# A nanobody against an acidic helical face of a Marinobacter antitoxin

A surface that mixes carboxylates with exposed hydrophobic side chains poses an awkward problem: a binder has to cover the nonpolar patches without stripping water from charges it cannot satisfy. This site, on the antitoxin Xre/MbcA/ParS-like toxin-binding domain-containing protein from Marinobacter, presented such a surface.

Target sequence: MTETRATEELREWAIQEAIALFEGDEMAAMKWMRTAQRGLGNRPPQGLMSTPKGIEKVRTLIGRLEHGVIT

Starting nanobody (VHH): EVQLVESGGGLVQPGRSLTLSCAASGFTFRSAVMGWYRQAPGKQRELVALIIVKFTKYADSVKGRFTISRDNAKNSIYLQMNSLRPEDTALYYCAKGPLGAFDPNAEDNFYWGQGTQVTVSS

Modelled complex:
């Protein structure tokens, strides 16, 4: 069959990481998820979240943004 | 400076319960990935539990027995350990991790406490 369950868990984890990036502000995180991001080739993160590879690209962007916020 | 201070370890009998605490400072606590890891003698450090915002993950070996929780007002995480077994004997570390996946050496981006010893023995 599929690894749909594992993909759903990865997707949910990434959504929580986006919420954490916005310090718990779920509305800001969801807006970010719907907004085109230069770090994703002007695609919204939401549009990449259907596959494990797309989710990992979004997670990579989240990690880079957290690093920049620290500096 | 990130500081993580564990407490609550000790010697307990099999089947009993124990609560570990970790007090954190030096970072924005409510939005951090926090967790517990453990290391038994001669073994590699292994994940026990992670918490991010409202979501948790557990190692299979502790599911249903251990519960991680977070108290943002006290800048603390806890590990409730029920139905303890001799195999749970280890040094338990509080950890703060990064968001996302940006470095294949993710362990290099973790901050660790000094650990608190849990010994489960008759």
């Amino acid at each position: 069959m599929t690894e749909t369950r594992a993909t759903e868990e990865l997707r949910e984890w990434a959504i929580q990481e986006a919420i954490a990036l916005f310090e718990g502000d779920e509305m800001a995180a969801m807006k970010w998820m719907r907004t085109a991001q230069r770090g994703l080739g002007n695609r919204p993160p939401q549009g990449l979240m259907s596959t494990p590879k797309g989710i990992e690209k979004v997670r990579t962007l989240i990690g880079r943004l957290e690093h920049g916020v620290i500096t | 400076e990130v500081q993580l201070v564990e407490s609550g370890g000790g010697l307990v009998q099999p089947g009993r319960s124990l609560t570990l605490s970790c007090a954190a400072s030096g970072f924005t606590f409510r939005s951090a990935v926090m967790g517990w890891y453990r290391q038994a003698p001669g073994k590699q450090r292994e994940l026990v539990a992670l918490i991010i915002v409202k979501f948790t993950k557990y190692a299979d070996s502790v599911k249903g027995r251990f519960t991680i929780s977070r108290d943002n007002a006290k800048n603390s995480i806890y590990l409730q350990m029920n139905s303890l077994r001799p195999e749970d004997t280890a040094l338990y570390y509080c950890a703060k991790g990064p968001l996302g996946a940006f470095d294949p050496n993710a362990e290099d981006n973790f901050y660790w406490g000094q650990g608190t010893q849990v010994t489960v023995s008759s």

Residues are numbered sequentially along each chain, not by an antibody scheme. The target's helices displayed Trp13, Ile19, Ala20, Leu21 and Ile62 among glutamates such as Glu17, Glu56 and Glu66. All structures and binding outcomes here were predicted by computation, not measured. Each round was compared with the parent sequence, meaning the best design up to that point.

## The hydrophobic patch around target Ala20

Round 1 changed binder Leu99 to Thr in CDR3. The leucine lay against target Glu17, Ala20, Leu21, Ile62 and Glu66, and its backbone hydrogen-bonded to Glu66. The prediction placed the variant below the parent sequence. No reliable pose emerged, but threonine was probably too short and polar to fill this space between helices.

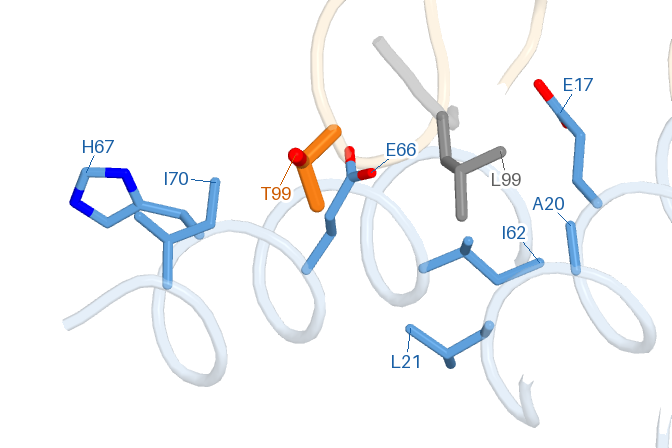
Leu99 to Thr laid onto the earlier pose, with the old side chain gray, the new one orange, and target residues including Ala20, Leu21 and Ile62 blue. These views use one predicted model apiece and draw its polar contacts as dashes; the text follows the consensus of the predictions, so the two can differ.

Round 2 changed binder Ile52 to Thr in CDR2, where isoleucine touched target Trp13, Gln16, Glu17 and Ala20. With threonine in place, the binder was predicted to underperform the parent sequence by a wide margin. The complex could not be modelled with confidence. Both residues are beta-branched, so the loss likely reflected reduced nonpolar surface and an added hydroxyl.

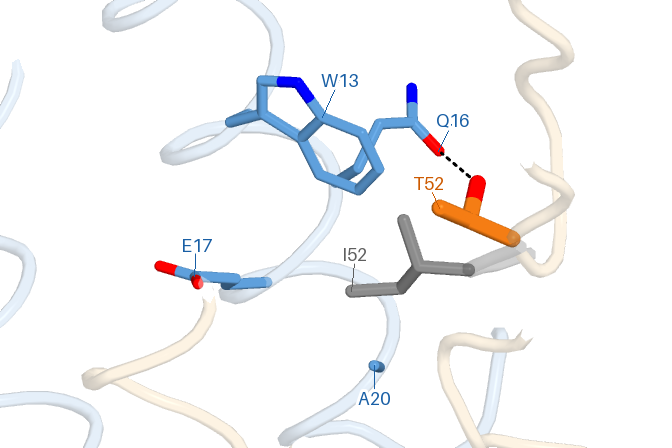
Ile52 to Thr beside target Trp13, Gln16, Glu17 and Ala20.

Round 3 changed binder Val53 to Leu, replacing a CDR2 residue that rested on target Ile19 and Ala20. The substitution greatly boosted predicted binding, and the variant became the parent sequence. Leu53 touched only Ile19, while binder Ala101 gained packing against target Arg59 and binder Leu99 lost target Ile62. Leucine's longer reach may have fitted Ile19 better, although the contacts did not explain so large a gain.

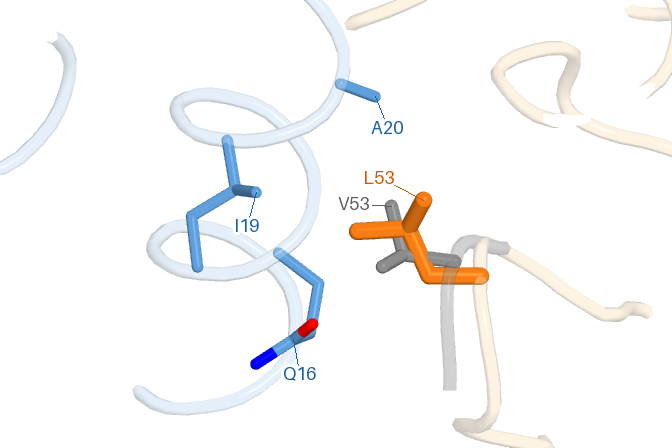
Val53 to Leu near target Gln16, Ile19 and Ala20.

## The rim and the surroundings of target Glu17

Round 4 combined binder Arg30 to Leu in CDR1 with Pro98 to Glu in CDR3. Arg30 hydrogen-bonded to the backbone of target Glu23, and Pro98 grazed target Glu66 and His67. The computed effect was to weaken binding. Leu30 only brushed Glu23, Glu98 made marginal contact with target Glu17 and His67, and binder Ala101 lost its hold on target Arg59. Lost hydrogen bonds, a looser loop or an acid among acids could each have contributed.

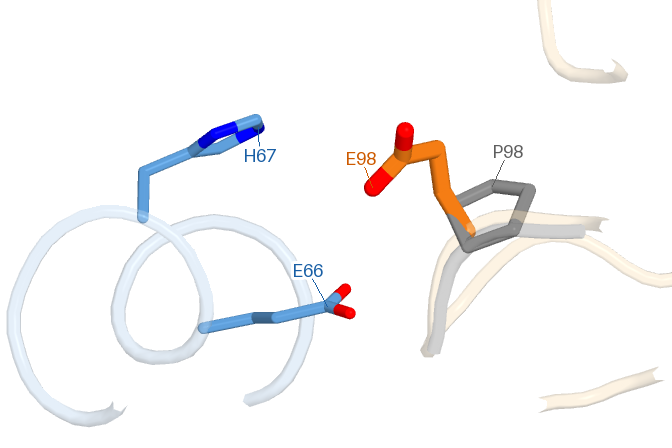
Pro98 to Glu near target Glu66 and His67.

Round 5 paired binder Ile52 to Phe with Leu99 to Ala. Both original residues touched target Glu17 and Ala20, among others. Incorporating the pair was predicted to reduce affinity sharply. No dependable pose was found, and possible crowding at position 52 could not be separated from a possible cavity at 99.

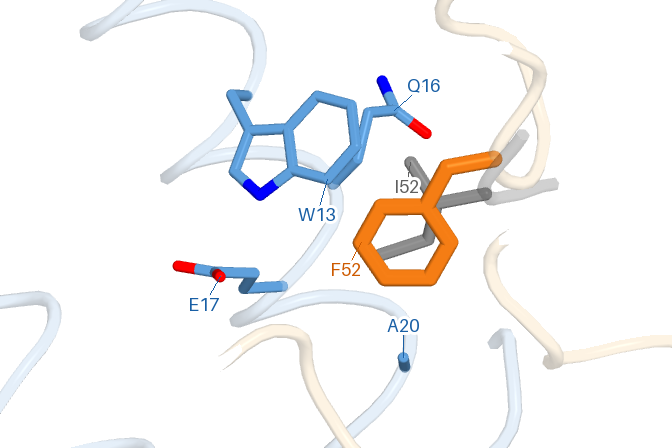
Ile52 to Phe with target Trp13, Gln16, Glu17 and Ala20.

Round 6 changed binder Gly100 to Trp, at a CDR3 position whose backbone hydrogen-bonded to target Glu17. The model indicated severely impaired binding and left the binder's placement uncertain. The loop probably needed glycine's small size or backbone freedom to approach the target.

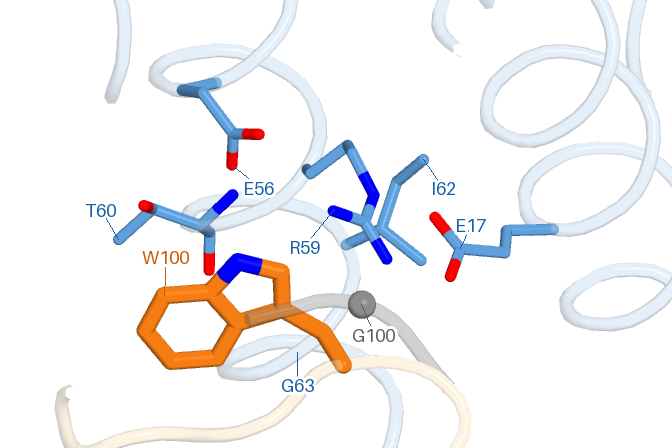
Gly100 to Trp among target Glu17, Arg59, Thr60 and Ile62.

Round 7 changed binder Ile52 to Tyr, again at the contact with target Trp13, Gln16, Glu17 and Ala20. The variant ranked far below the parent sequence in the prediction. It gave no trustworthy structure, but a rigid phenol ring plausibly could not fit where isoleucine had.

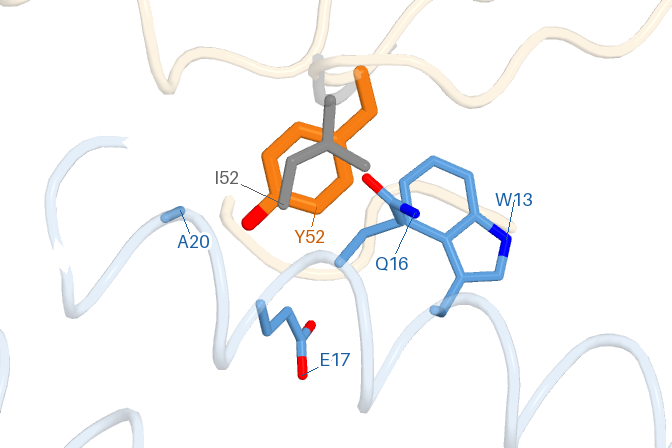
Ile52 to Tyr facing target Trp13, Gln16, Glu17 and Ala20.

## Along the helix from target Glu12 to Leu21

Round 8 changed binder Phe55 to His in CDR2, where the phenyl ring lay on target Glu12 and Gln16. With histidine in place, the binder roughly matched the parent sequence in predicted binding, and Phe55 was retained. His55 kept both contacts and added target Trp13, suggesting that a more polar ring could serve about as well here.

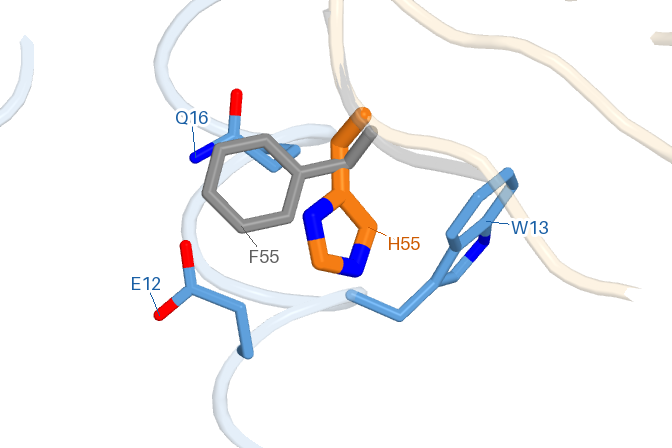
Phe55 to His beside target Glu12, Trp13 and Gln16.

Round 9 combined binder Leu53 to Val with Leu99 to Asn. Leu53 touched target Ile19, and Leu99 touched target Glu17, Ala20, Leu21 and Glu66. Swapped into the parent sequence, the pair badly impaired modelled binding, and no convincing pose remained. Valine had already proved the poorer choice in round 3, and a polar amide at 99 may have added to the cost.

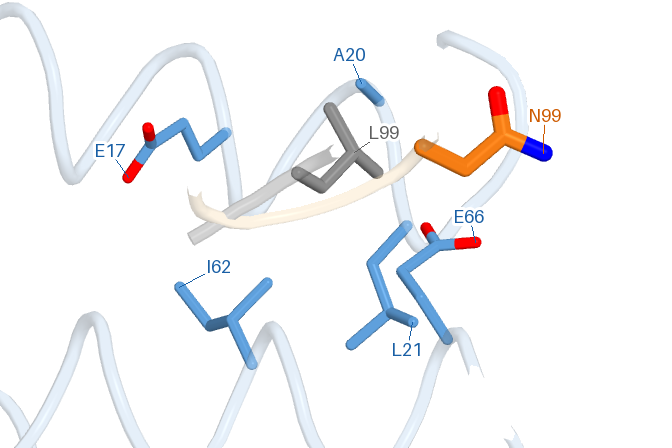
Leu99 to Asn among target Glu17, Ala20, Leu21, Ile62 and Glu66.

Round 10 changed binder Leu50 to Tyr and Phe55 to Ser, both in CDR2. Leu50 contacted target Trp13, while Phe55 covered target Glu12 and Gln16. The expected effect was much weaker binding. Both new residues touched Trp13, but position 55 no longer covered Glu12 or Gln16. Either the missing ring or the extra bulk at 50 might have been responsible.

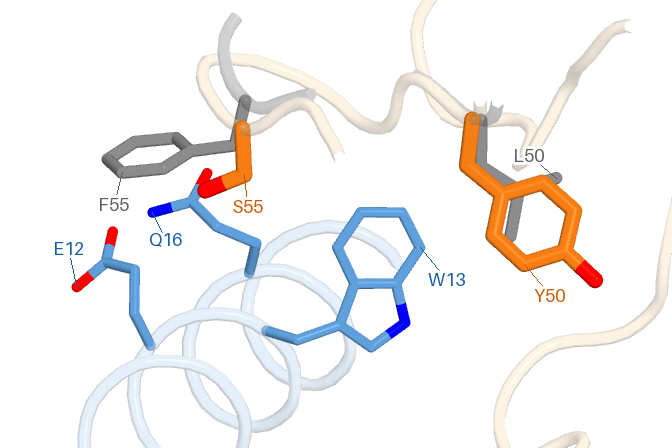
Phe55 to Ser and Leu50 to Tyr around target Glu12, Trp13 and Gln16.

Round 11 changed binder Leu53 to Tyr at the contact with target Ile19. Incorporating tyrosine was predicted to reduce affinity greatly. Tyr53 kept Ile19, reached target Gly24 and hydrogen-bonded to target Glu26. Among shifts elsewhere, binder Lys57 lost target Trp13 and binder Ala101 lost target Arg59. The larger ring may have won its local contacts by displacing the rest of the binder.

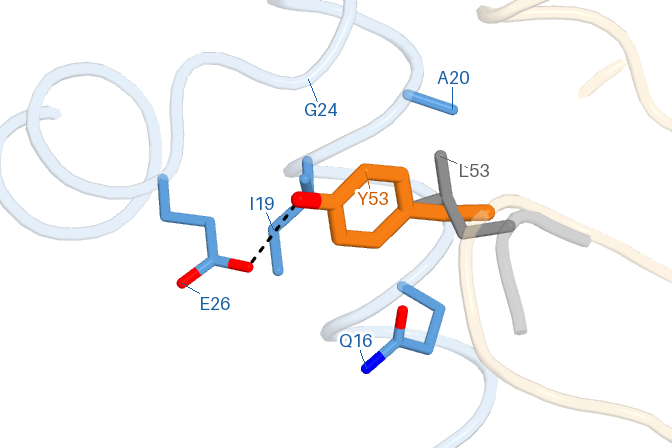
Leu53 to Tyr near target Ile19, Gly24 and Glu26.

Round 12 changed binder Lys57 to Phe, replacing a CDR2 side chain that lay against target Trp13. The model indicated impaired binding. Phe57 still touched Trp13, but CDR3 rearranged: binder Phe102 left target Gly63 for Trp13 and Arg59, and binder Ala101 lost Arg59. Lysine may have suited the acidic surroundings better by offering a positive charge as well as an aliphatic stem.

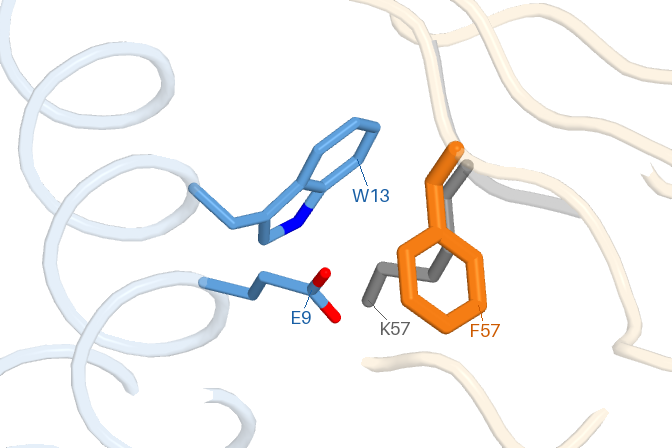
Lys57 to Phe beside target Glu9 and Trp13.

## CDR3 and the helix from target Glu56 to His67

Round 13 changed binder Leu99 to Trp, where leucine sat among target Glu17, Ala20, Leu21 and Glu66. The prediction put this variant far below the parent sequence, with no well-defined pose. Taken with the threonine result, this suggested a space that favored a hydrophobic residue but could not hold an indole.

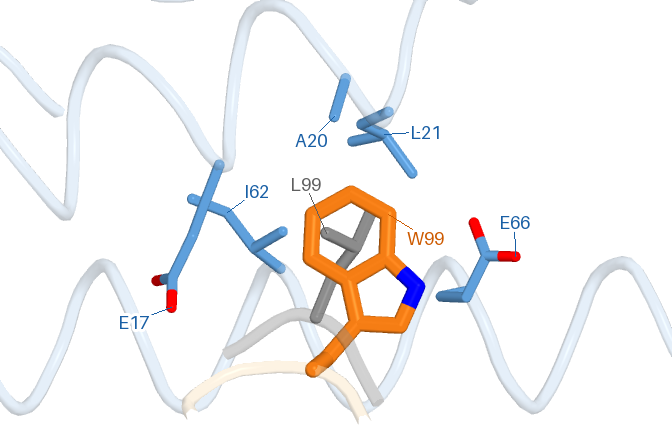
Leu99 to Trp with target Glu17, Ala20, Leu21, Ile62 and Glu66.

Round 14 changed binder Phe102 to Lys in CDR3. The ring had rested on target Gly63, Arg64, His67 and Val69. With lysine in place, the binder was predicted to outperform the parent sequence, and the substitution was carried forward. Lys102 lay against target Glu56 and formed a salt bridge with it, while binder Leu99 regained target Ile62. Pairing with an exposed carboxylate was probably worth more than the ring's packing.

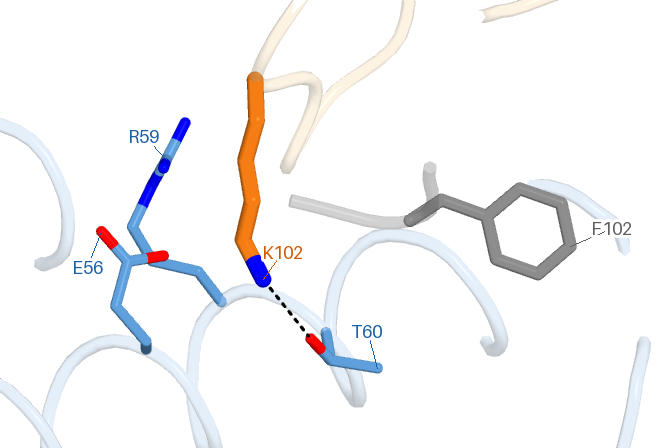
Phe102 to Lys near target Glu56, Arg59 and Thr60, with the old binder laid onto the new pose.

## The cluster around target Trp13

Round 15 combined binder Phe55 to Tyr with Gly97 to Leu. Phe55 touched target Glu12 and Gln16, whereas Gly97 in CDR3 had no consistent target contact. Together the substitutions boosted predicted binding, and both entered the parent sequence. Tyr55 kept the old contacts and added target Trp13, which binder Val33 also reached. Leu97 made no lasting contact. The gain could have come from ring packing, from leucine shaping CDR3, or from both.

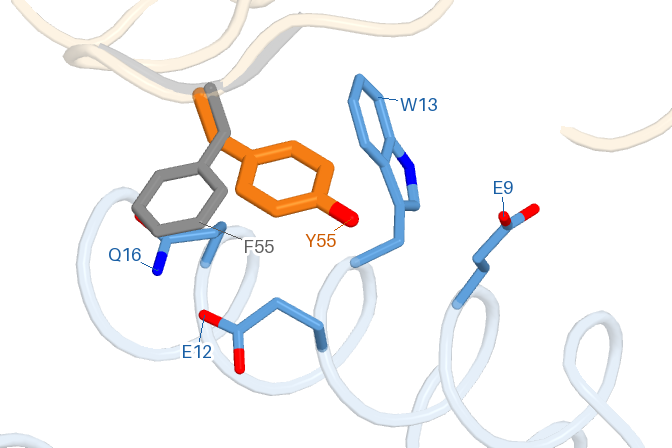
Phe55 to Tyr beside target Glu9, Glu12, Trp13 and Gln16.

Round 16 changed binder Ile52 to Phe on its own, where isoleucine still met target Trp13, Gln16, Glu17 and Ala20. The computed effect was to weaken binding greatly. Phe52 lost Ala20, binder Leu53 lost target Ile19, and binder Ser31 lost target Glu23. The ring likely propped this side of the binder away from the helix.

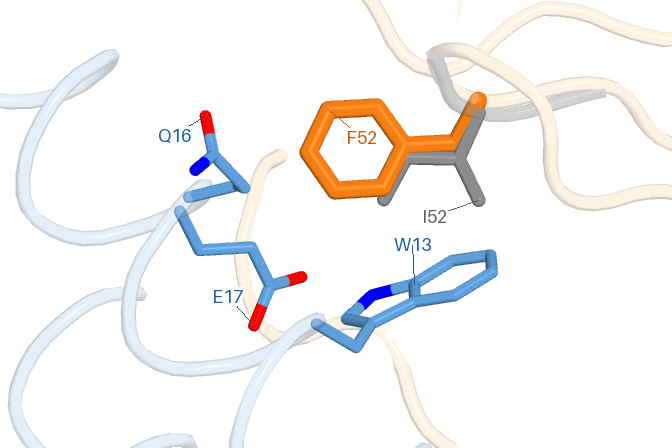
Ile52 to Phe against target Trp13, Gln16 and Glu17, with the old binder laid onto the new pose.

## The whole interface

The best design came from round 15 and carried Val53 to Leu, Phe55 to Tyr, Gly97 to Leu and Phe102 to Lys. Its predicted binding ranked far above the starting nanobody's, and its interface was modelled with confidence.

Best sequence: EVQLVESGGGLVQPGRSLTLSCAASGFTFRSAVMGWYRQAPGKQRELVALIILKYTKYADSVKGRFTISRDNAKNSIYLQMNSLRPEDTALYYCAKLPLGAKDPNAEDNFYWGQGTQVTVSS

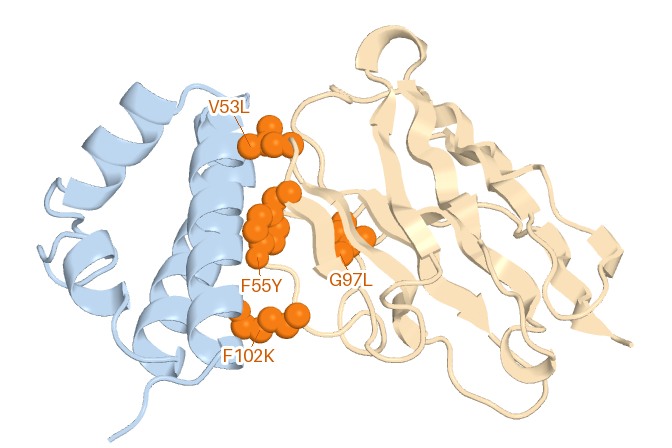
The final complex, with the target pale blue, the binder pale orange, and side chains that differ from the start as orange spheres.

The predictions favored a core of medium-sized aliphatic binder residues: Ile52 between target Trp13 and Ala20, Leu53 on target Ile19, and Leu99 against target Leu21 and Ile62. Aromatic replacements fared poorly at each position, as did the smaller or more polar ones tried. In CDR3, the preferred design kept Gly100 and Ala101, whose backbones hydrogen-bonded to target Glu17 and Arg59 respectively.

Around that core, the predictions favored lysine over phenylalanine at binder position 57, against target Trp13, and at 102, where it paired with target Glu56 and hydrogen-bonded to Thr60. Binder position 55 accepted several rings, with tyrosine's advantage seen only alongside Leu97. They argued against bulk at 100 and, less directly because the substitutions came in pairs, against Leu30 with Glu98 or Tyr50 with Ser55.